Side-chain recognition between a minibinder and a Daphnia nucleoplasmin-like protein

The target, a nucleoplasmin-like domain-containing protein from Daphnia: MQACPSDRSFWGMAIQPGIKHSFTVERPLHVSKATIDIRSIMKKNAAVTSLLVDSEDYKEIVLCNLYMTQGLTCPSNYKSLKPEADLNLYFKAGQKITFFSAKHVSSESGLKEAVIHLSGYQL

The starting binder, 65 residues long: MDKEILEEGRKFYKEMLQRIYKSEGKDVEVSLEREGNDVITYKNGRQFFREPFEELEAMVEILNQ

Predicted structure:
Amino acid sequence: MQACPSDRSFWGMAIQPGIKHSFTVERPLHVSKATIDIRSIMKKNAAVTSLLVDSEDYKEIVLCNLYMTQGLTCPSNYKSLKPEADLNLYFKAGQKITFFSAKHVSSESGLKEAVIHLSGYQL
Amino acid sequence: MDKEILEEGRKFYKEMLQRIYKSEGKDVEVSLEREGNDVITYKNGRQFFREPFEELEAMVEILNQ
Repeated sequence: MQACPSDRSFWGMAIQPGIKHSFTVERPLHVSKATIDIRSIMKKNAAVTSLLVDSEDYKEIVLCNLYMTQGLTCPSNYKSLKPEADLNLYFKAGQKITFFSAKHVSSESGLKEAVIHLSGYQL
Repeated sequence: MDKEILEEGRKFYKEMLQRIYKSEGKDVEVSLEREGNDVITYKNGRQFFREPFEELEAMVEILNQ
């Protein structure tokens, strides 16, 4: 619906835990930011999740680690939260890419795998 | 202590990569090296990720709560 005078259009994708999200880039794509969906951790006090990418030429490249706490009890050391990260990733039309989050085995801490929102633009 | 945080970080990345590679039968060596205020994580001797030490520390503290 939105037309951009500079030829850009908004792009976004939600990365569900346990699911690899593969696609072929249709138009040049800039992925600008990754953000934890805080609603996906409502029952837990903390989340740690890693965003990774696969391409034809490379596998399991970590793009960022995101971590935060949410809930009724705040950790005493929440100064170092990282609920989002700036990415500066460019993908060409025709590239096949797969985004996914790493599944973590947490030792009874109650950590939950979080949904990661990617946002950016296409040309 | 720095060494304890680095060991926990090593375990974190090792476990992550082991799950990914287990179905493929591949071995993965993981090591971390502090470089100034950053930590470099190596996968089979090649740089895999780089992050500020304080970010690794914060993540480890959350993992251990």

The site is a surface of target strands bearing Val48, Val62, Cys64, Asn65 and Tyr67, bordered by loops that carry Glu60, Lys82 and Ala102 to Val105. The binder meets it with two helices and the edge of a small sheet. Every structure here is a prediction, and every statement about binding is inferred from those predictions rather than measured. Each mutant is made from the best design so far, called the reference, and compared with it.

The F49I mutant is predicted to be a looser binder than the reference. Phe49, on the binder's third strand, lies against the target's Val62 and Cys64. With isoleucine there is no reliable model of the complex, so the new contacts are unknown, but a smaller, branched side chain may cover this patch less well than a flat ring. Phe49 stays.

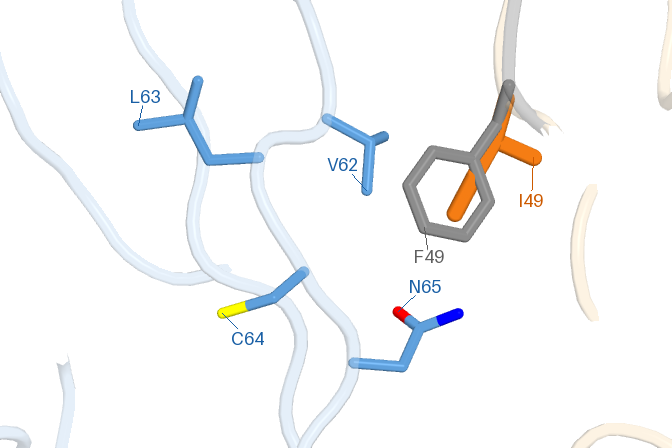
F49I near target Val62, Cys64 and Asn65, with the old side chain gray, the new one orange and target residues blue. Each close-up shows one of several predicted models, with close polar atoms joined by dashes; the discussion ignores those that don't recur across predictions.

After F12Y/E15K, the binder is expected to hold the target more tightly than the reference does. Both positions lie in its first helix. Tyr12 keeps the phenylalanine's contact with target Val48, reaches His104 and forms a hydrogen bond to Ser50. Binder Glu15 only grazed target Val105, and Lys15 finds no steady partner. Elsewhere, hydrogen bonds appear from binder Lys43 to the backbone of target Lys59, between the backbones of binder Phe48 and target Val62, and from binder Glu51 to target Asn65. The added hydroxyl is a plausible cause, though this mutant cannot separate the two mutations. Both enter the reference.

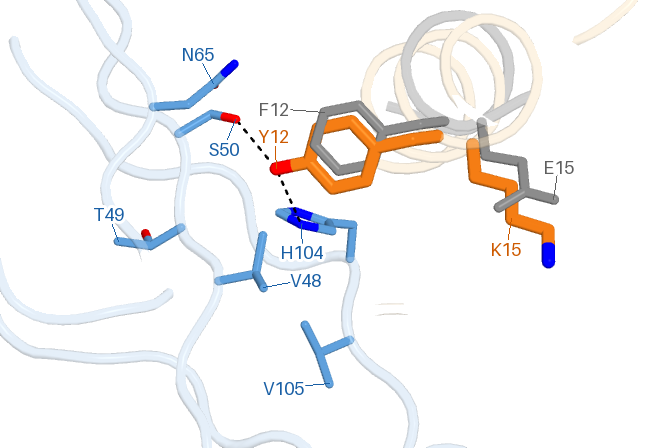
F12Y/E15K beside target Val48, Ser50, His104 and Val105.

With E55F, the binder is computed to bind far more weakly. Glu55, in its second helix, forms a salt bridge with target Lys82 and a backbone hydrogen bond to Tyr67. The mutant has no dependable pose. Phenylalanine cannot pair with the lysine's charge, which probably accounts for some of the loss, and Glu55 is retained.

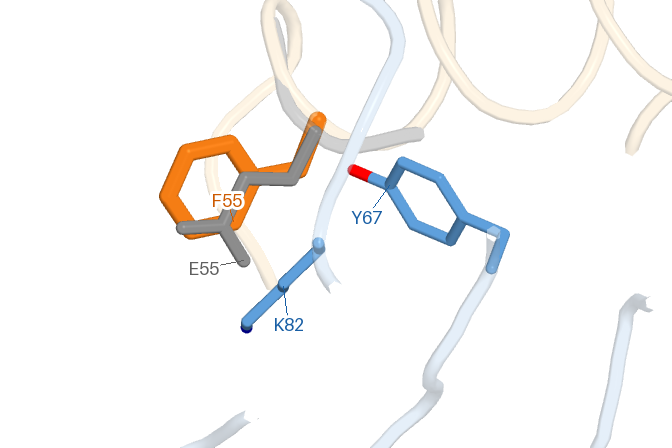
E55F with target Tyr67 and Lys82.

The F48V/E55Y mutant is predicted to be much less able to bind. In the reference, binder Phe48 rests on target Val62 and pairs with its backbone. Valine offers less surface there, while tyrosine at 55 again removes the charge facing target Lys82. No convincing complex emerges and the blame cannot be divided, although both aromatic replacements of Glu55 accompany large losses. Neither mutation is kept.

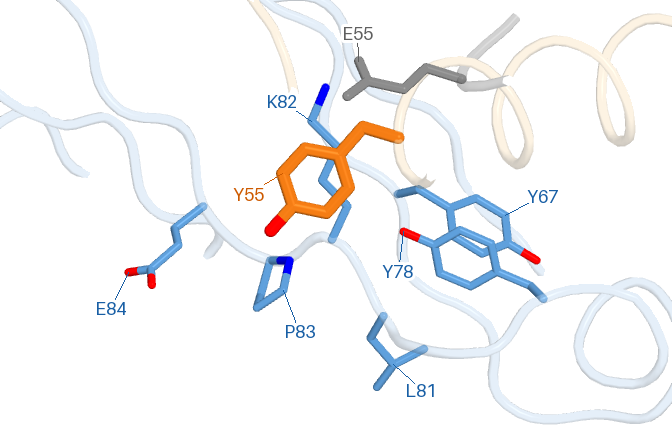
The E55Y mutation among target Tyr67, Tyr78, Leu81 and Lys82.

R19E gives a binder modelled to be about as tight as the reference. Arg19, in the first helix, lies along target Lys103 and His104 and donates a hydrogen bond to the Lys103 backbone. Glutamate only brushes Lys103. Since reversing the charge costs nothing evident, the arginine's contacts seem to contribute little. The reference is unchanged.

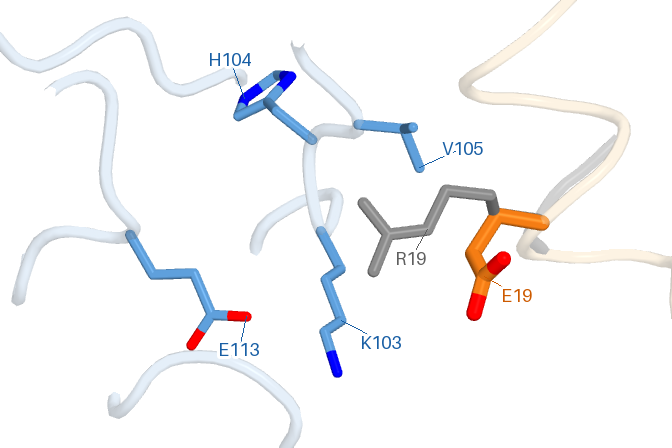
R19E beside target Lys103, His104 and Val105.

After Y21R, the predicted hold on the target is tighter. Tyr21, in the binder's first helix, lies against target Glu60 and hydrogen-bonds to it. Arginine preserves the packing and forms a salt bridge, so charge complementarity probably contributes. Nearby, binder Ile20 gains contact with target Leu52, and binder Lys43 adds a hydrogen bond to the Glu60 backbone. This mutant becomes the reference.

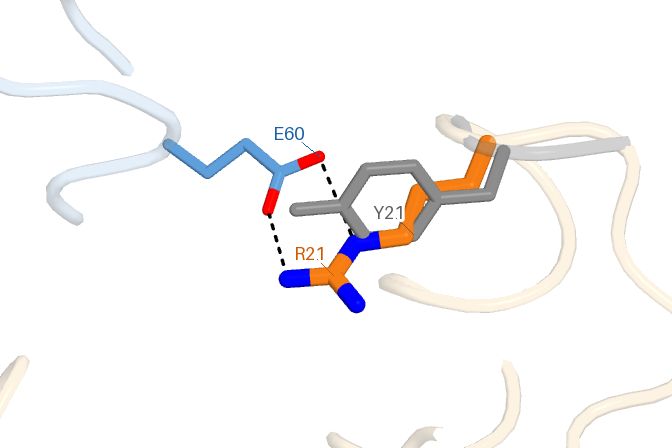
Y21R facing target Glu60.

The L17I/E61L mutant binds more weakly in the prediction. Leu17, in the binder's first helix, sits against target Glu60, which isoleucine hardly reaches. Position 61, in the second helix, is peripheral, skimming target Ser80 as glutamate and Pro75 as leucine. Binder Lys43 also loses its hydrogen bonds to the backbone of target Lys59 and Glu60. The changes cluster around Glu60, which suggests L17I as the cause without isolating it. Both mutations are dropped.

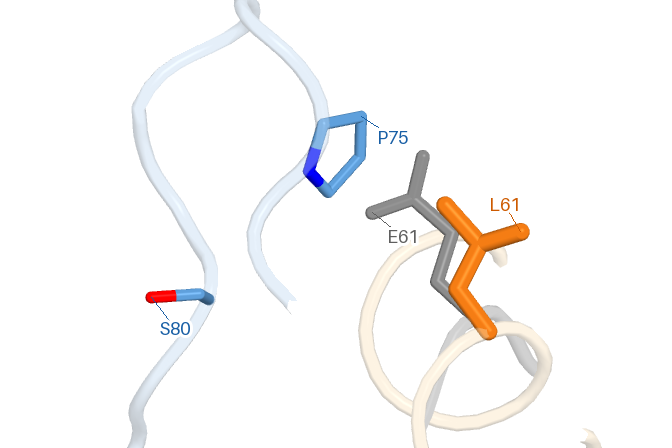
The E61L mutation near target Pro75 and Ser80.

I20S is expected to leave the binder far less able to bind. Ile20, in its first helix, nestles among target Leu52, Phe100 and Glu60. Serine loses Leu52 and scarcely meets the others, and binder Lys43 lets go of the Glu60 backbone. A new contact between binder Ile62 and target Thr69 does not compensate. A small polar group probably leaves this largely hydrophobic patch unfilled, and Ile20 stays.

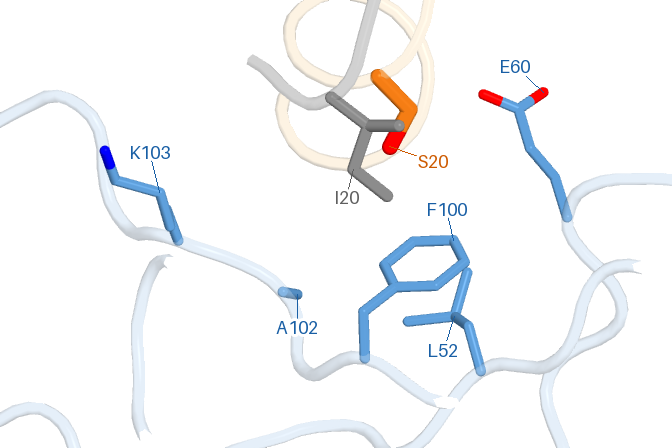
I20S with target Leu52, Glu60, Phe100 and Ala102.

With M16F/R19Y, the result is a much looser binder by prediction. In the reference's first helix, Met16 touches target Leu52 and Ala102, and Arg19 touches His104. The mutant yields no trustworthy pose. Rigid rings on successive helical turns may crowd a space that flexible chains can fit, but neither mutation is tested alone, and neither is carried forward.

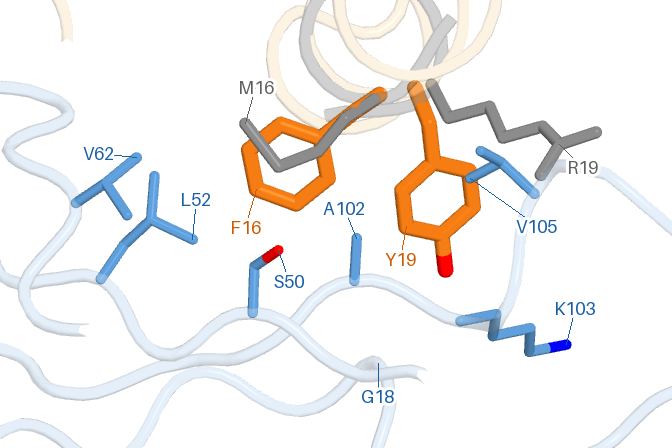
M16F/R19Y among target Leu52, Val62, Ala102, Lys103 and Val105.

After F48L, the binder is computed to hold on about as tightly as the reference. Leucine on the third strand still covers target Val62, although the backbone hydrogen bond to that residue is lost, as is the one from binder Lys43 to the target's Glu60 backbone. A sizeable hydrophobic side chain appears sufficient here, aromatic or not. The reference keeps Phe48.

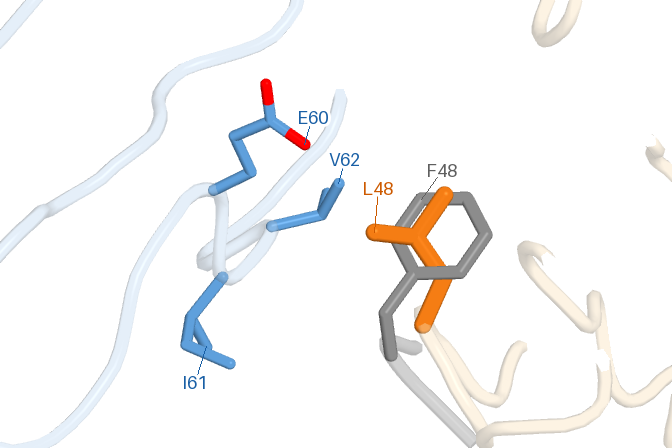
F48L alongside target Glu60, Ile61 and Val62.

The F49I/I62L mutant is predicted to bind more weakly. Binder Ile49 reaches target Val62 but not Cys64, which the phenylalanine also covered. In the second helix, Leu62 keeps the isoleucine's contacts with target Val48 and Tyr67 and adds Met68. Binder Leu17 slips off target Glu60, and Lys43 loses its hydrogen bonds to the target backbone. F49I was unfavorable alone and could explain the result, leaving the effect of I62L uncertain. Neither is adopted.

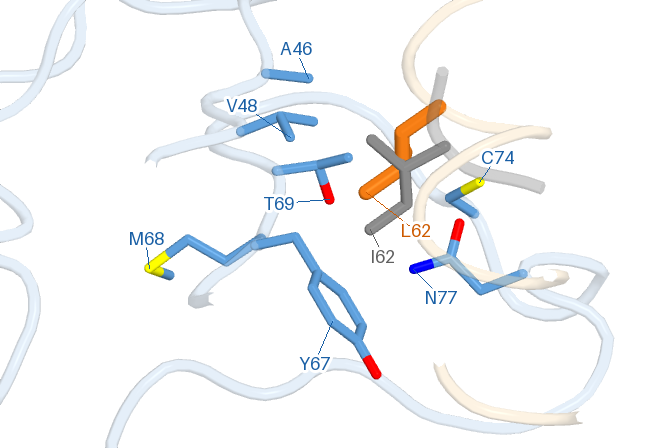
The I62L mutation near target Val48, Tyr67, Met68 and Thr69.

R21M/K43R is thought, from the model, to leave the binder less able to bind. Binder Arg21 and Lys43, the latter on the second strand, both form salt bridges with target Glu60. Met21 is uncharged and only grazes it, while Arg43 keeps the hydrogen bonds to the Lys59 and Glu60 backbone but makes no salt bridge. Binder Leu17 also loses Glu60, and binder Ile62 gains target Thr69. Lost charge pairing is a likely cause, though the share of each mutation is unknown. The reference stands.

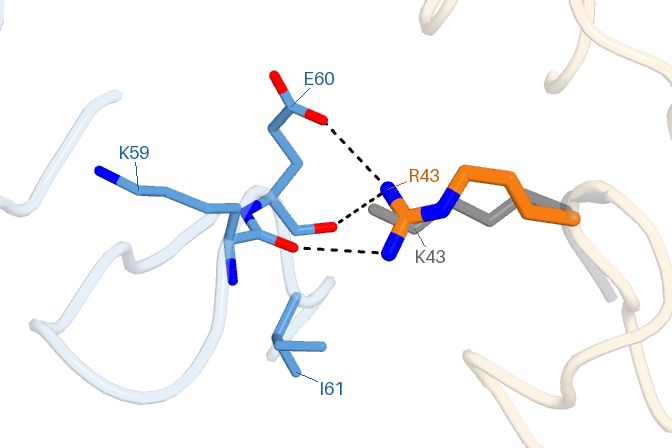
The K43R mutation beside target Lys59, Glu60 and Ile61.

R21K yields a looser predicted binder than the reference. Lysine retains both the packing and the salt bridge with target Glu60, so the direct contacts do not explain the difference. Binder Leu17 loses its contact with Glu60, however, and Lys43 its hydrogen bond to that residue's backbone. Arginine's broad guanidinium group may organize this cluster in a way that charge alone does not. Arg21 stays.

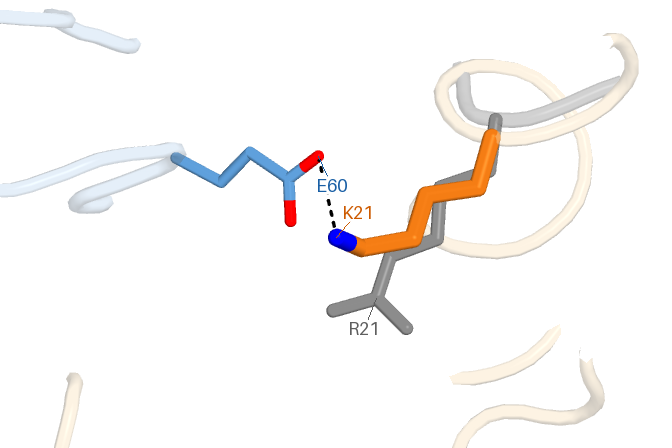
R21K opposite target Glu60.

After I20R, the modelled grip is looser. Arginine forms salt bridges with target Asp54 and Glu60, but gives up the isoleucine's contacts with Leu52 and Phe100 and comes close to the like charge of the target's Lys20. Binder Arg21 no longer packs against Glu60 and Lys43 loses that residue's backbone, while binder Ile62 gains target Thr69. As with serine, the loss of hydrophobic packing seems decisive, and Ile20 is retained.

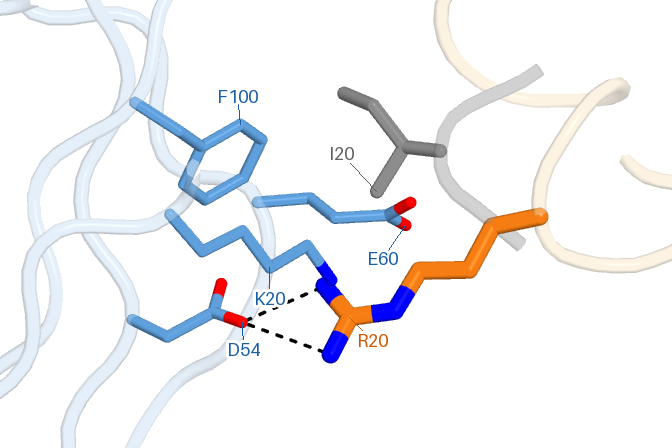
I20R with target Lys20, Asp54, Glu60 and Phe100, the old binder laid onto the new pose.

R19E, now made in a reference containing Arg21, is predicted to bind more strongly. Binder Arg19 touched target His104, whereas Glu19 lies against both His104 and Val105. Binder Tyr12 and Lys15 also gain Val105, and Met16 gains target Val62 while leaving Ala102. The first helix seems to settle differently against the loop. The same mutation was neutral with Tyr21, so its benefit appears to depend on context. It joins the reference.

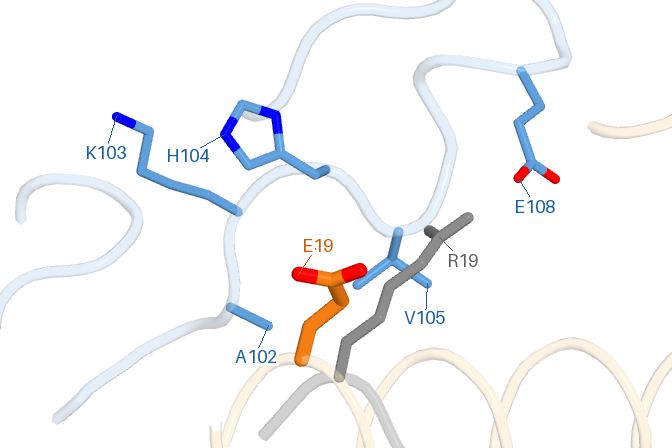
R19E near target Lys103, His104, Val105 and Glu108.

Y12F is expected to leave the binder far less able to bind. Removing the hydroxyl abolishes the hydrogen bond to target Ser50, and the ring, still on Val48, shifts from Val105 to His104. Along the helix, binder Lys15 loses a salt bridge with target Glu108, Met16 exchanges target Val105 for Ala102, and Glu19 leaves target His104. Binder Phe49 gains target Leu63, to little avail. This reversion isolates the hydroxyl and suggests that it helps position the whole helix. Tyr12 stays.

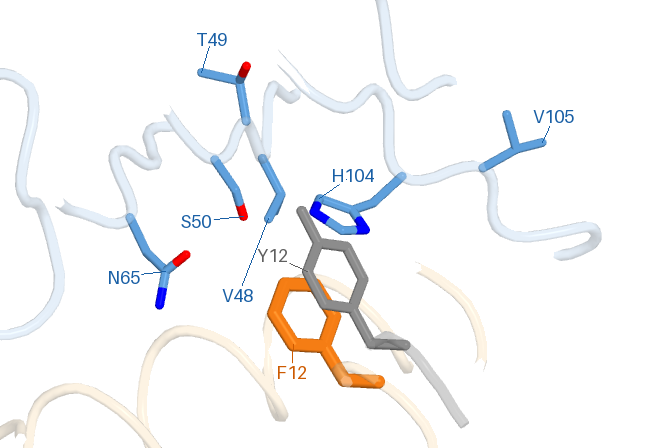
Y12F among target Val48, Ser50, His104 and Val105.

With K15R, the binder is modelled to be as tight as the reference, or nearly so. Arginine keeps the lysine's contact with target Val105 and its salt bridge with Glu108, and adds hydrogen bonds to the backbone of His104 and Val105. These bring no evident gain, perhaps because they merely replace bonds to water. Lys15 is kept.

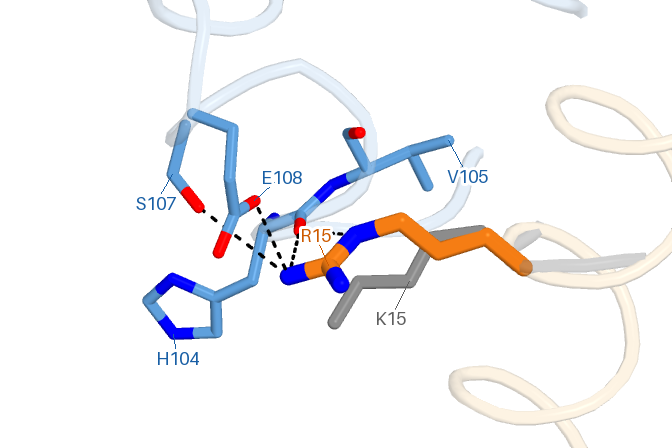
K15R beside target His104, Val105 and Glu108.

The best design carries F12Y/E15K/R19E/Y21R. It has a confidently modelled interface and is predicted to bind far better than the starting binder.

Its sequence: MDKEILEEGRKYYKKMLQEIRKSEGKDVEVSLEREGNDVITYKNGRQFFREPFEELEAMVEILNQ

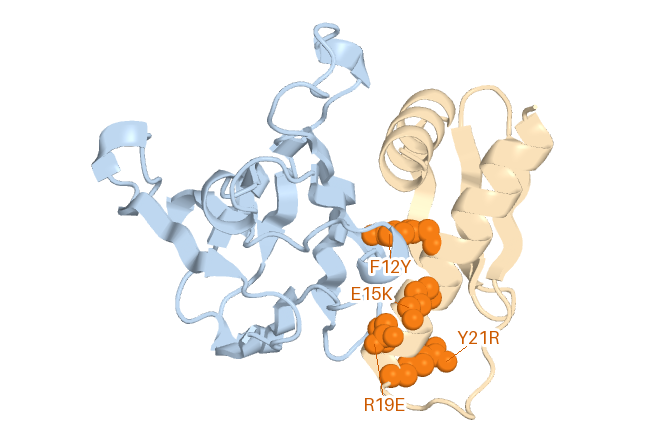
The final complex, with the target pale blue, the binder pale orange and the side chains that differ from the start as orange spheres.

The predictions favor a binder whose first helix combines hydrophobic packing with well-placed polar groups. Position 12 calls for tyrosine, with its ring on target Val48 and its hydroxyl at Ser50, and position 20 for a hydrophobic side chain such as isoleucine against target Leu52 and Phe100. Target Glu60 is best met by binder Arg21, supported by Leu17 and Lys43. Lysine and arginine serve equally at 15, opposite target Glu108, and glutamate is preferred at 19 once Arg21 is present.

On the binder's strand, phenylalanine is favored at 49, over target Val62 and Cys64, while 48 accepts phenylalanine or leucine. In the second helix, Glu55 pairs with target Lys82. Binder Ala58, Met59, Ile62 and Leu63 cover the surface around target Val48 and Tyr67, though their preferences are largely untested. The predictions argue against small polar or charged residues at 20, aromatics at 55, paired aromatics at 16 and 19, and even the conservative exchanges Y12F, R21K and F49I.